# Reshaping a minibinder against a thioesterase superfamily protein

The target is a thioesterase superfamily protein from Verrucomicrobiota.

Target sequence: MITATTSIRVRFAETDAMGVVYHANYLPWCEVARLELIESIGLNYRNINEQGYHLPVLEEYLHYKFPAKYDDIVEIKATIKERPAVRVKIEYEMRANGRVLVAGYTVHAFVDSRGMPVKPPKEIAKKLLDAYDADAGAEKK

Starting minibinder: SKFVVRAEVKVTKKGDSWDFYWRITFTFPDDEDLDEDEAKDFMQEYYRLTNSVRKEADELIKKIIKQ

Here is the predicted structure of the unmutated complex.
């Protein structure tokens, strides 16, 4: 599997009138963690877009257990557990103060610059699978 | 058109916790390649629909956290 972790310090502007992080603000945090994950395996998200490819989100699920609060340090772990193929599923776990606050996943697919659904380009697919297989160890047996 | 687009948005309060879920599903008469015009229509509808879904989800979440 492929895993990356990043940290975000909660800003006052991200909190609502009740002093807790507004639920919609967790969605951009998934994007931050996803970008870190992609860069950690030698892919550049900006360069993918500049090549004319996009990774639209087809599905997103978040389960909110405990709110983050102003000035918390939230660790966000993004993981690809399932072998990536035509679709890529990324799981997220957001932790602060020794507990899980939010957990969920996104599902992505590749599209080209004209919006046509495509298999990932060979170079991108190779980097994804090489990173996945190297960590899993099962493919090297 | 030759495809059906469906969007699901679900926001559920579970005691002090919440579930937020959305999905966009496309159903085609053929599950293989789209022609160029069909693919263009598909992606235009996808972008329009995802914008609408995100706005609706934001409004639903705002209502739930007021409770």
């Amino acid at each position: 599997m492929i895993t990356a972790t990043t940290s975000i310090r909660v800003r006052f502007a991200e909190t609502d009138a009740m002093g807790v992080v507004y639920h919609a603000n967790y969605l951009p945090w998934c994007e931050v963690a996803r970008l870190e994950l992609i860069e950690s395996i030698g892919l550049n998200y900006r360069n993918i877009n500049e090549q004319g490819y996009h990774l639209p989100v087809l599905e997103e699920y978040l389960h909110y257990k405990f709110p983050a609060k102003y000035d918390d340090i939230v660790e966000i772990k993004a993981t690809i557990k399932e072998r990536p193929a035509v679709r890529v599923k990324i799981e997220y776990e957001m932790r602060a103060n020794g507990r899980v606050l939010v957990a969920g996943y996104t599902v992505h697919a590749f599209v080209d610059s004209r919006g046509m659904p495509v298999k990932p380009p060979k170079e991108i697919a190779k980097k994804l699978l090489d990173a996945y297989d190297a960590d899993a160890g099962a493919e090297k047996k | 058109s030759k495809f059906v687009v469906r969007a699901e948005v679900k926001v559920t309060k579970k005691g002090d916790s919440w579930d937020f879920y959305w999905r966009i599903t496309f159903t085609f008469p053929d599950d293989e390649d789209l022609d160029e015009d069909e693919a263009k229509d598909f992606m235009q509808e996808y972008y329009r629909l995802t914008n609408s879904v995100r706005k609706e989800a934001d409004e639903l979440i705002k209502k739930i956290i007021k409770q």

All structures here are computer models, and every effect on binding is predicted from them rather than measured.

## D19→A and Y46→A

This variant is predicted to bind about as well as the starting design, which remains the template. On the binder's second strand, A19 still lies against target Y61 and H63 but loses the aspartate's hydrogen bonds to them. In its helix, A46 gives up the tyrosine's hold on target P56 and V57. New contacts from binder K14 and S17 to target H63 may compensate.

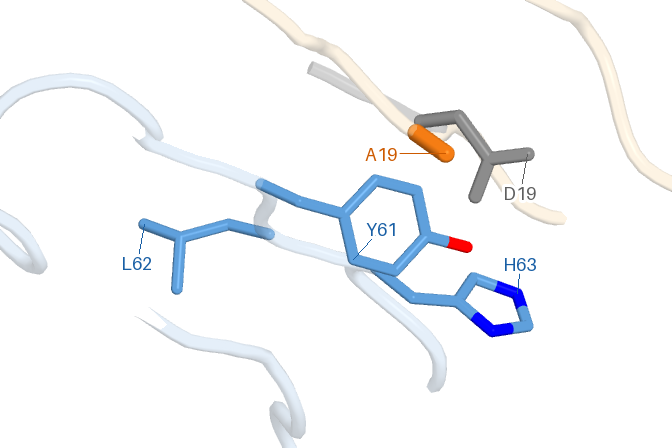
D19→A beside target Y61, L62 and H63, with the old side chain gray, the new one orange and target residues blue. Dashes in these pictures mark polar contacts in a single prediction; a bond that most other predictions lack is treated as absent in the text.

## D16→P, Y46→N and D58→S

Following these substitutions, predicted binding stays level, and the template stands. Binder N46 keeps the hydrogen bond to the target's V57 backbone but loses the packing on P56. Further along the helix, S58 gains contact with target Y22 and hydrogen bonds to H23, a possible offset. The loop proline removes only a glancing contact with target K65.

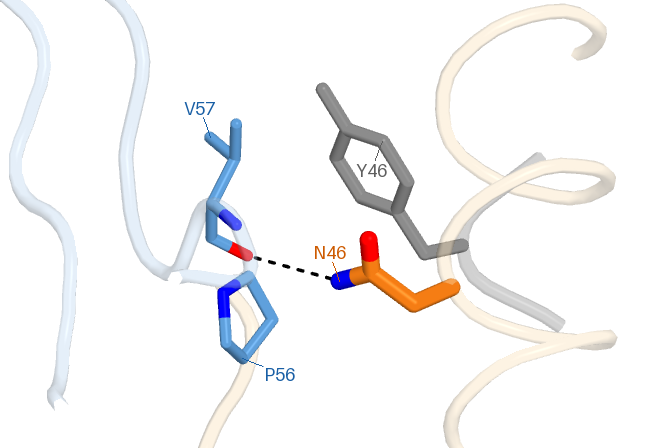
Y46→N near target P56 and V57, with the old binder superposed on the new pose.

## D19→K and M43→F

Here the model expects binding to hold, so neither substitution is kept. Binder K19 rests on target H63 without the aspartate's hydrogen bonds, while F43 in the helix reaches target V111 and G115, where methionine only grazed G115. A loss and a gain may be cancelling.

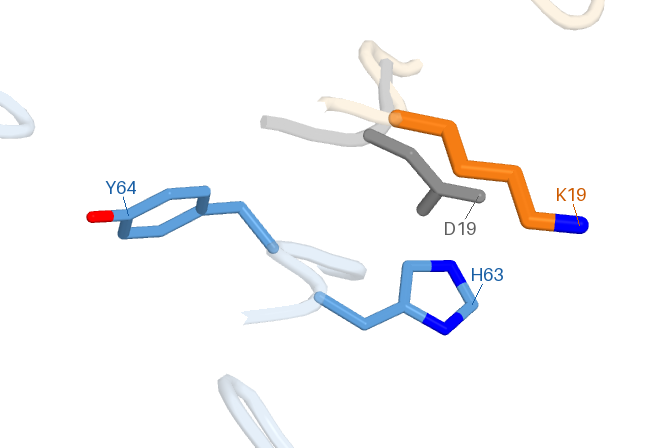
D19→K near target H63 and Y64, with the old binder superposed on the new pose.

## W22→N, A39→G and K62→R

Together these are predicted to stabilize the complex, and the variant becomes the template. Binder N22 loses the indole's packing on target V57 but preserves both backbone pairing and side-chain hydrogen bonding with E60. In the helix, R62 finds target Y22, G39 remains peripheral, and the unchanged M43 now meets target H54. The credit cannot be assigned to any single substitution.

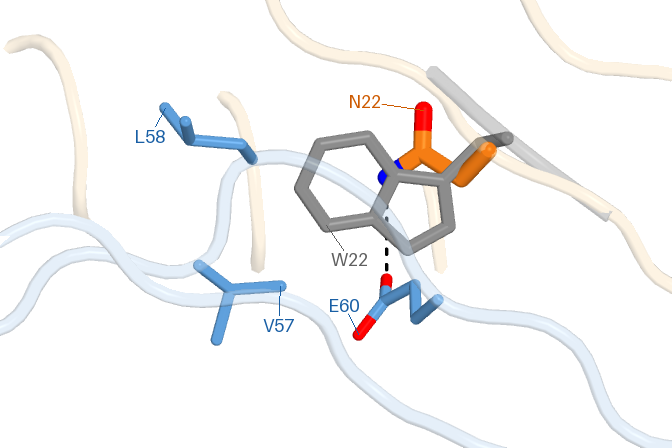
W22→N beside target V57, L58 and E60.

## W18→R, I24→L and F42→S

This variant is set aside, with weaker predicted binding. Binder W18 was paired with target Y64 through the backbone and packed against it, whereas arginine only brushes it. S42 abandons the phenylalanine's contact with target G115. The pose also moves: binder residue 24 pairs with target E60 instead of L58, and binder F20 with Y64. The strand has apparently slipped along the target by two residues.

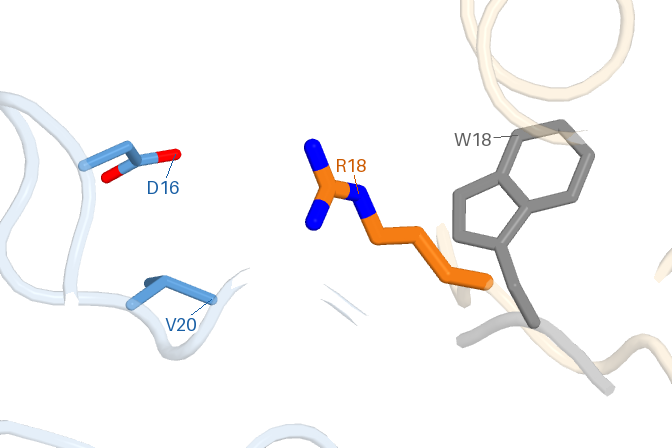
W18→R near target D16 and V20, with the old binder superposed on the new pose.

## T25→V and Y46→F

Following this pair, the target is expected to be bound less well than by the template. Binder residue 25 makes no lasting target contact either way. F46 still covers target P56 but, lacking the hydroxyl, loses the hydrogen bond to the V57 backbone, along with the packing there. That may contribute, although Y46→A was tolerated in the starting design alongside D19→A.

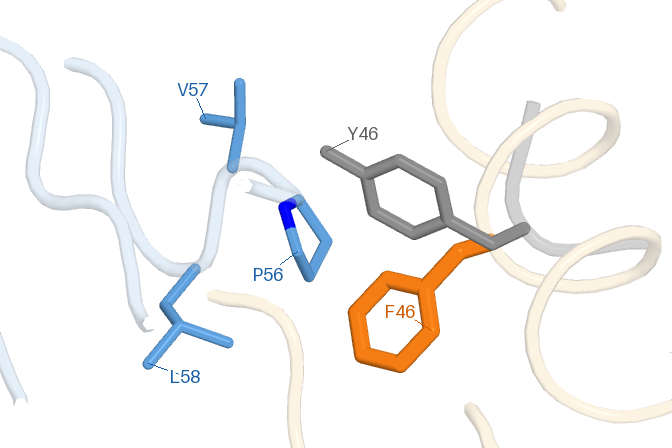
Y46→F beside target P56, V57 and L58.

## D33→E and K40→G

For these substitutions, the model expects binding to fall. Binder D33, in a loop, forms a salt bridge with target R114; glutamate carries the same charge but loses the contact, suggesting that reach and geometry matter. Binder residue 40 has no stable target contact, though glycine there could loosen the helix.

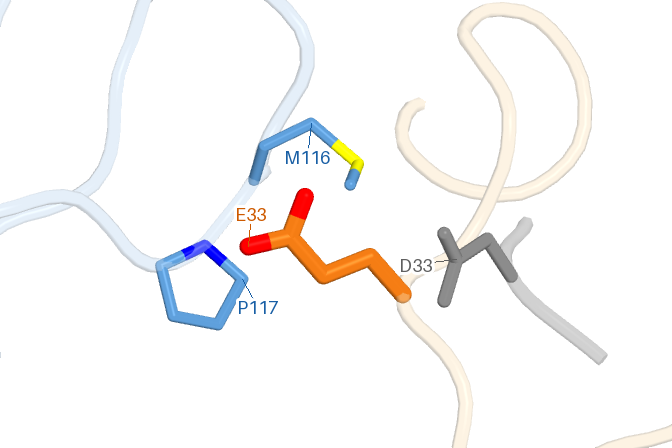
D33→E near target M116 and P117, with the old binder superposed on the new pose.

## Y21→N and G39→N

The predicted result is a less stable complex. Binder N21 still touches target Y61 but loses the tyrosine's hydrogen bond to E59, and nearby binder W18 and F20 lose packing too. N39 now rests on target R114, and binder R23 forms a salt bridge with target E59, but these gains seem insufficient.

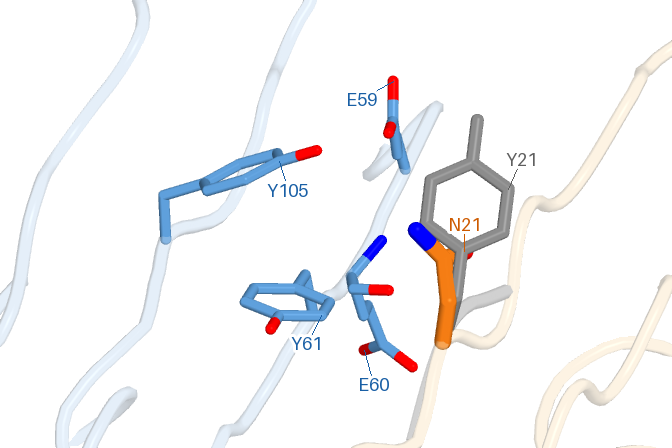
Y21→N among target E59, E60, Y61 and Y105.

## F20→W and Y46→W

The double tryptophan variant is predicted to bind worse and is dropped. Binder W20 keeps its backbone pairing with target L62 and its contact with Y64, but trades L27 and E60 for H23. W46 retains target P56 while losing both packing and hydrogen bonding at V57. The larger rings seem to displace useful contacts.

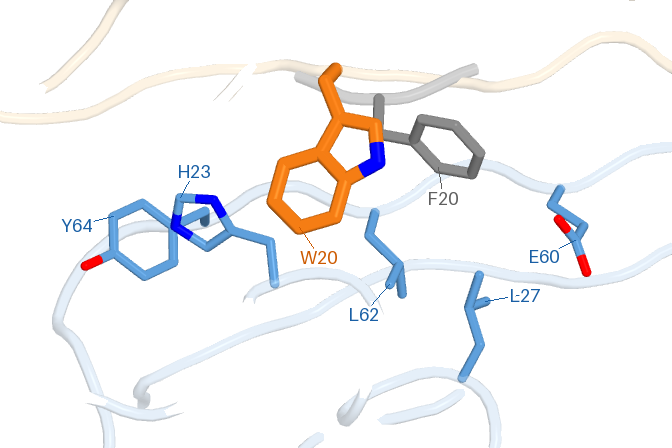
F20→W among target H23, L27, E60, L62 and Y64.

## N22→M and F26→P

Following these substitutions, predicted binding is far stronger, and both enter the template. Binder M22 keeps the backbone pairing and packing with target E60, giving up the side-chain hydrogen bond. P26 withdraws from target P56 and L58, while M43 and Y47 in the binder's helix now settle onto P56. Removing the phenylalanine may make room for the helix, and methionine may suit a sheltered position, but the two effects are not separated.

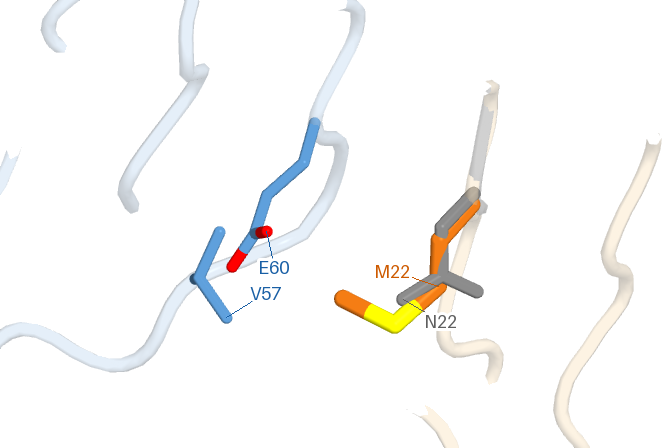
N22→M beside target V57 and E60.

## W18→E and Y46→F

For this pair, the model expects binding to drop, and the template stays. Binder E18 retains backbone pairing with target Y64 and makes a hydrogen bond to H23, but the indole's packing on both is gone. F46 lies against target P56, V57 and L58 without the hydrogen bond to V57. Either loss could matter.

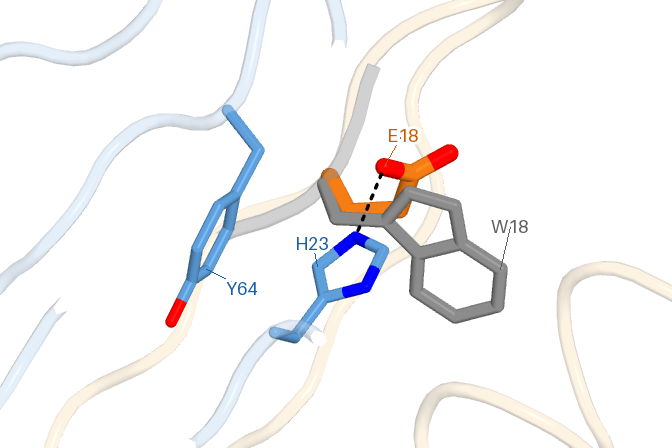
W18→E beside target H23 and Y64.

## R23→M, M43→N and Y46→W

These are predicted to destabilize the complex severely. Binder M23 touches target E59 as arginine did, but without the complementary charge. N43 hydrogen-bonds to the target's D112 backbone while giving up the methionine's nonpolar contacts with P56 and V111. W46 spreads over target P56, L58 and V111 and does hydrogen-bond to the V57 backbone, so that bond alone cannot rescue the variant.

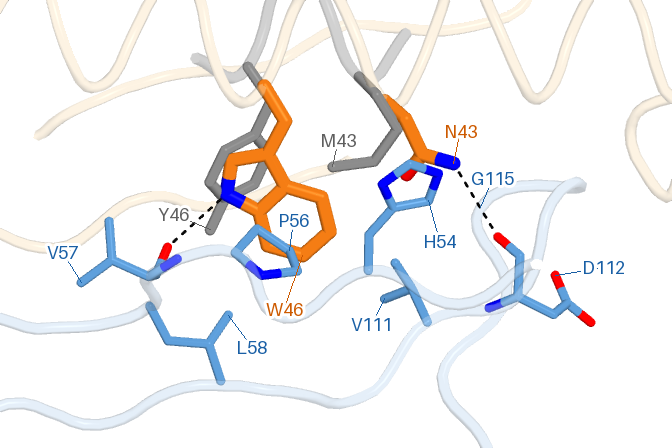
Y46→W and M43→N among target H54, P56, V57, L58, V111, D112 and G115.

## W18→E and T50→H

This variant is discarded, its predicted binding far weaker. Binder E18 stays on target Y64 but loses H23. In the helix, H50 only skims target V57 and E60, while binder Y46 loses its packing on target V57 and binder Y47 leaves P56. The bulkier histidine may be nudging the helix away.

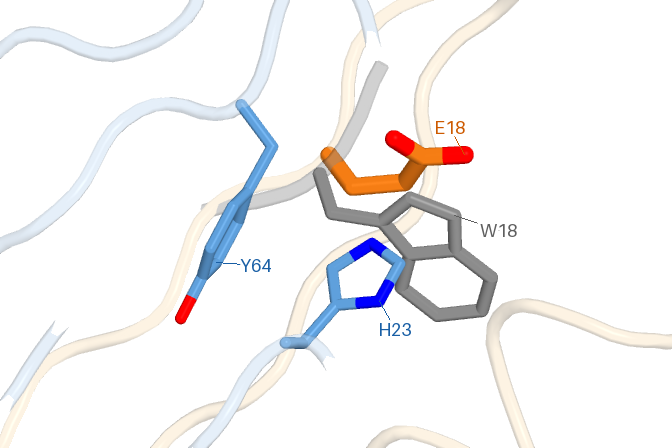
W18→E next to target H23 and Y64.

## F20→A and M22→N

Following these substitutions, the target is expected to be bound much less well. Backbone pairing survives at both binder positions, but A20 no longer reaches target L27, and N22 exchanges packing on target E60 for a hydrogen bond. Binder Y47 again leaves target P56. The strand appears to need its nonpolar side chains as well as its backbone.

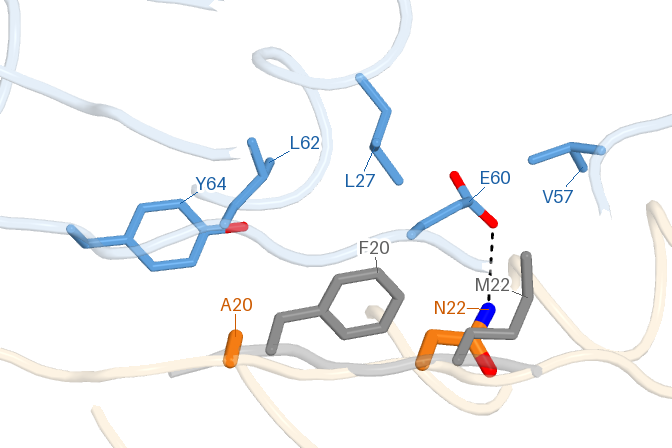
F20→A and M22→N among target L27, V57, E60, L62 and Y64.

## S17→G and A57→I

Here the model expects binding to rise, and the variant becomes the template. Binder G17, like the serine, is barely in contact with the target. I57 extends from the binder's helix to touch target H23, A24, L27 and Y64 lightly, where alanine made no lasting contact, and binder D58 gains a hydrogen bond to H23. Better filling of this space is plausible, though the glycine may also contribute.

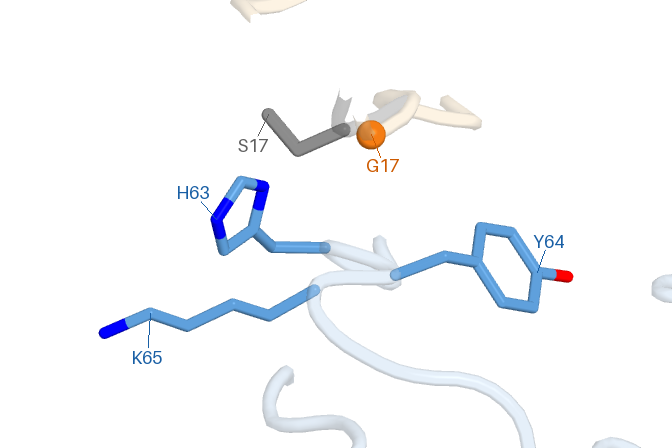
S17→G beside target H63, Y64 and K65.

## F20→A and Y21→W

The predicted outcome is a much less stable complex. Binder A20 still pairs with target L62, and W21 reproduces the tyrosine's contacts with target E59 and Y61. Elsewhere, binder R23 leaves target E59 and binder Y47 loses its hydrogen bond to target H54. The local contacts do not explain so large a loss; F20 may also support the binder's own core.

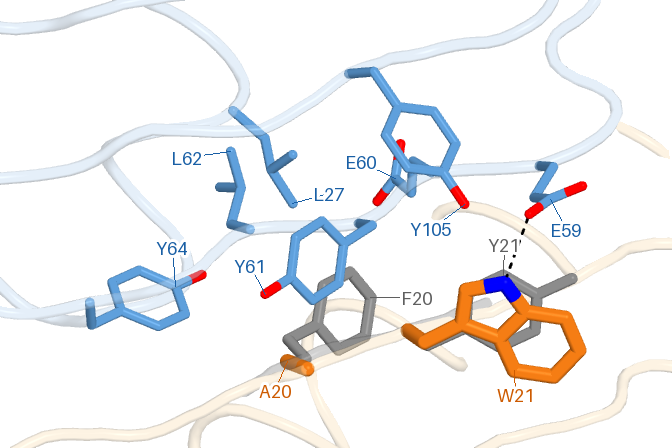
Y21→W and F20→A among target L27, E59, E60, Y61, L62, Y64 and Y105.

## M22→N and R54→T

This variant is predicted to bind far worse and is not kept. R54, in the binder's helix, packs on target L27 and forms a salt bridge with E60, despite lying near the target's positive R34. Threonine touches target A24 and L27 but cannot replace the bridge. Binder N22 adds a hydrogen bond to E60, apparently too little in return, and binder Y47 loses target P56.

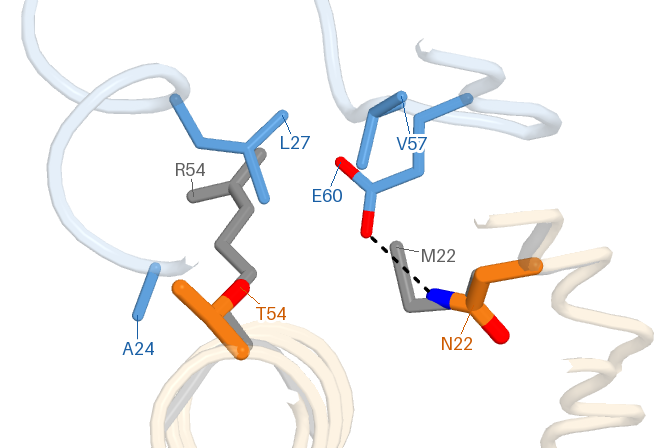
M22→N and R54→T among target A24, L27, V57 and E60.

## F20→M and R54→K

Following this pair, predicted binding is far below the template's. Binder M20 keeps the backbone pairing with target L62 and adds packing there. K54 preserves the charge and the contact with target L27, yet the salt bridge to E60 disappears, as do binder Y47's contacts with target H54 and P56. Arginine's longer reach may be needed, although the loss of the F20 ring could be equally responsible.

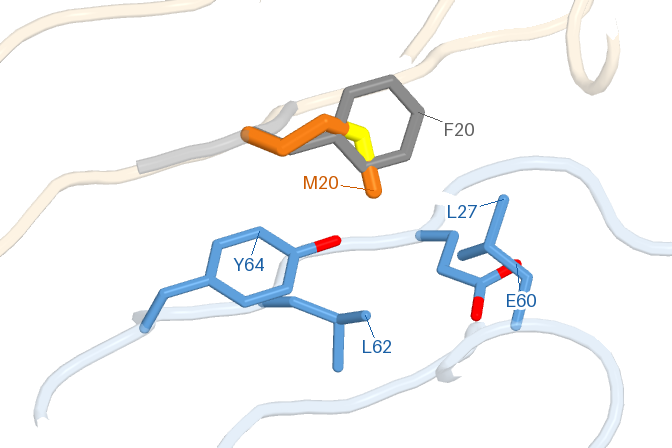
F20→M among target L27, E60, L62 and Y64.

## M22→N, T50→H and I64→L

For these substitutions, the model expects binding to fall sharply. Binder N22 and H50 both hydrogen-bond to target E60, and H50 keeps the threonine's contact with V57, while binder residue 64 stays out of the interface. However, binder Y47 loses target H54 and P56. Added polar contacts around E60 do not seem to pay for a less well seated helix.

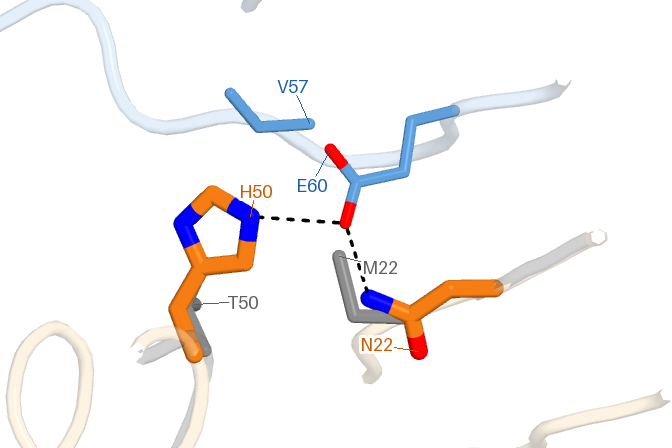
M22→N and T50→H beside target V57 and E60.

## The final design

The best design carries S17→G, W22→M, F26→P, A39→G, A57→I and K62→R. It is predicted to bind far better than the starting design, with a confidently modelled interface.

Final sequence: SKFVVRAEVKVTKKGDGWDFYMRITPTFPDDEDLDEDEGKDFMQEYYRLTNSVRKEIDELIRKIIKQ

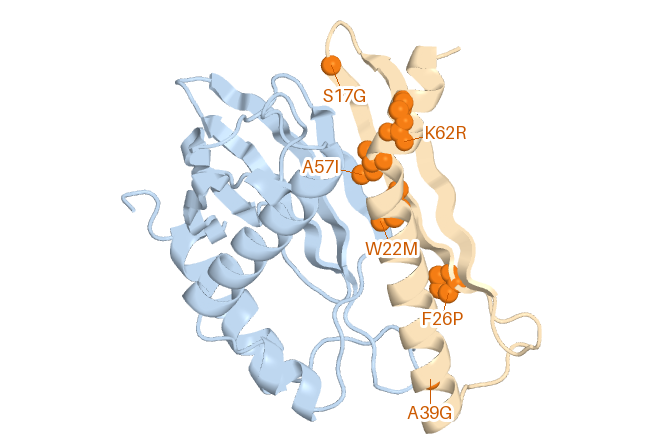
The final complex, with the target pale blue, the binder pale orange and side chains that differ from the start as orange spheres.

## What this target wants

The predictions favor a binder strand that extends the target's sheet, with binder residues 18, 20, 22 and 24 paired to target Y64, L62, E60 and L58. They favor aromatic side chains on that strand, namely W18, F20 and Y21, and methionine over asparagine at 22 once P26 is present. Binder position 19 appears more forgiving.

In the binder's helix, the preferred arrangement puts nonpolar M43 and aromatic Y46 and Y47 around target P56, with the tyrosines hydrogen-bonding to the V57 backbone and H54. A compact T50 lies against target V57, and binder D58 and I61 meet target H23. The favored salt bridges run from binder R54 to target E60 and from binder D33 to target R114.

The models discourage shifting the strand's register, trading its nonpolar side chains for polar ones, putting histidine at binder position 50, and assuming that a replacement of equal charge preserves a salt bridge. Loss of binder Y47's contact with target P56 repeatedly accompanies large predicted drops. Because the substitutions always came in groups, each single-position preference remains an inference.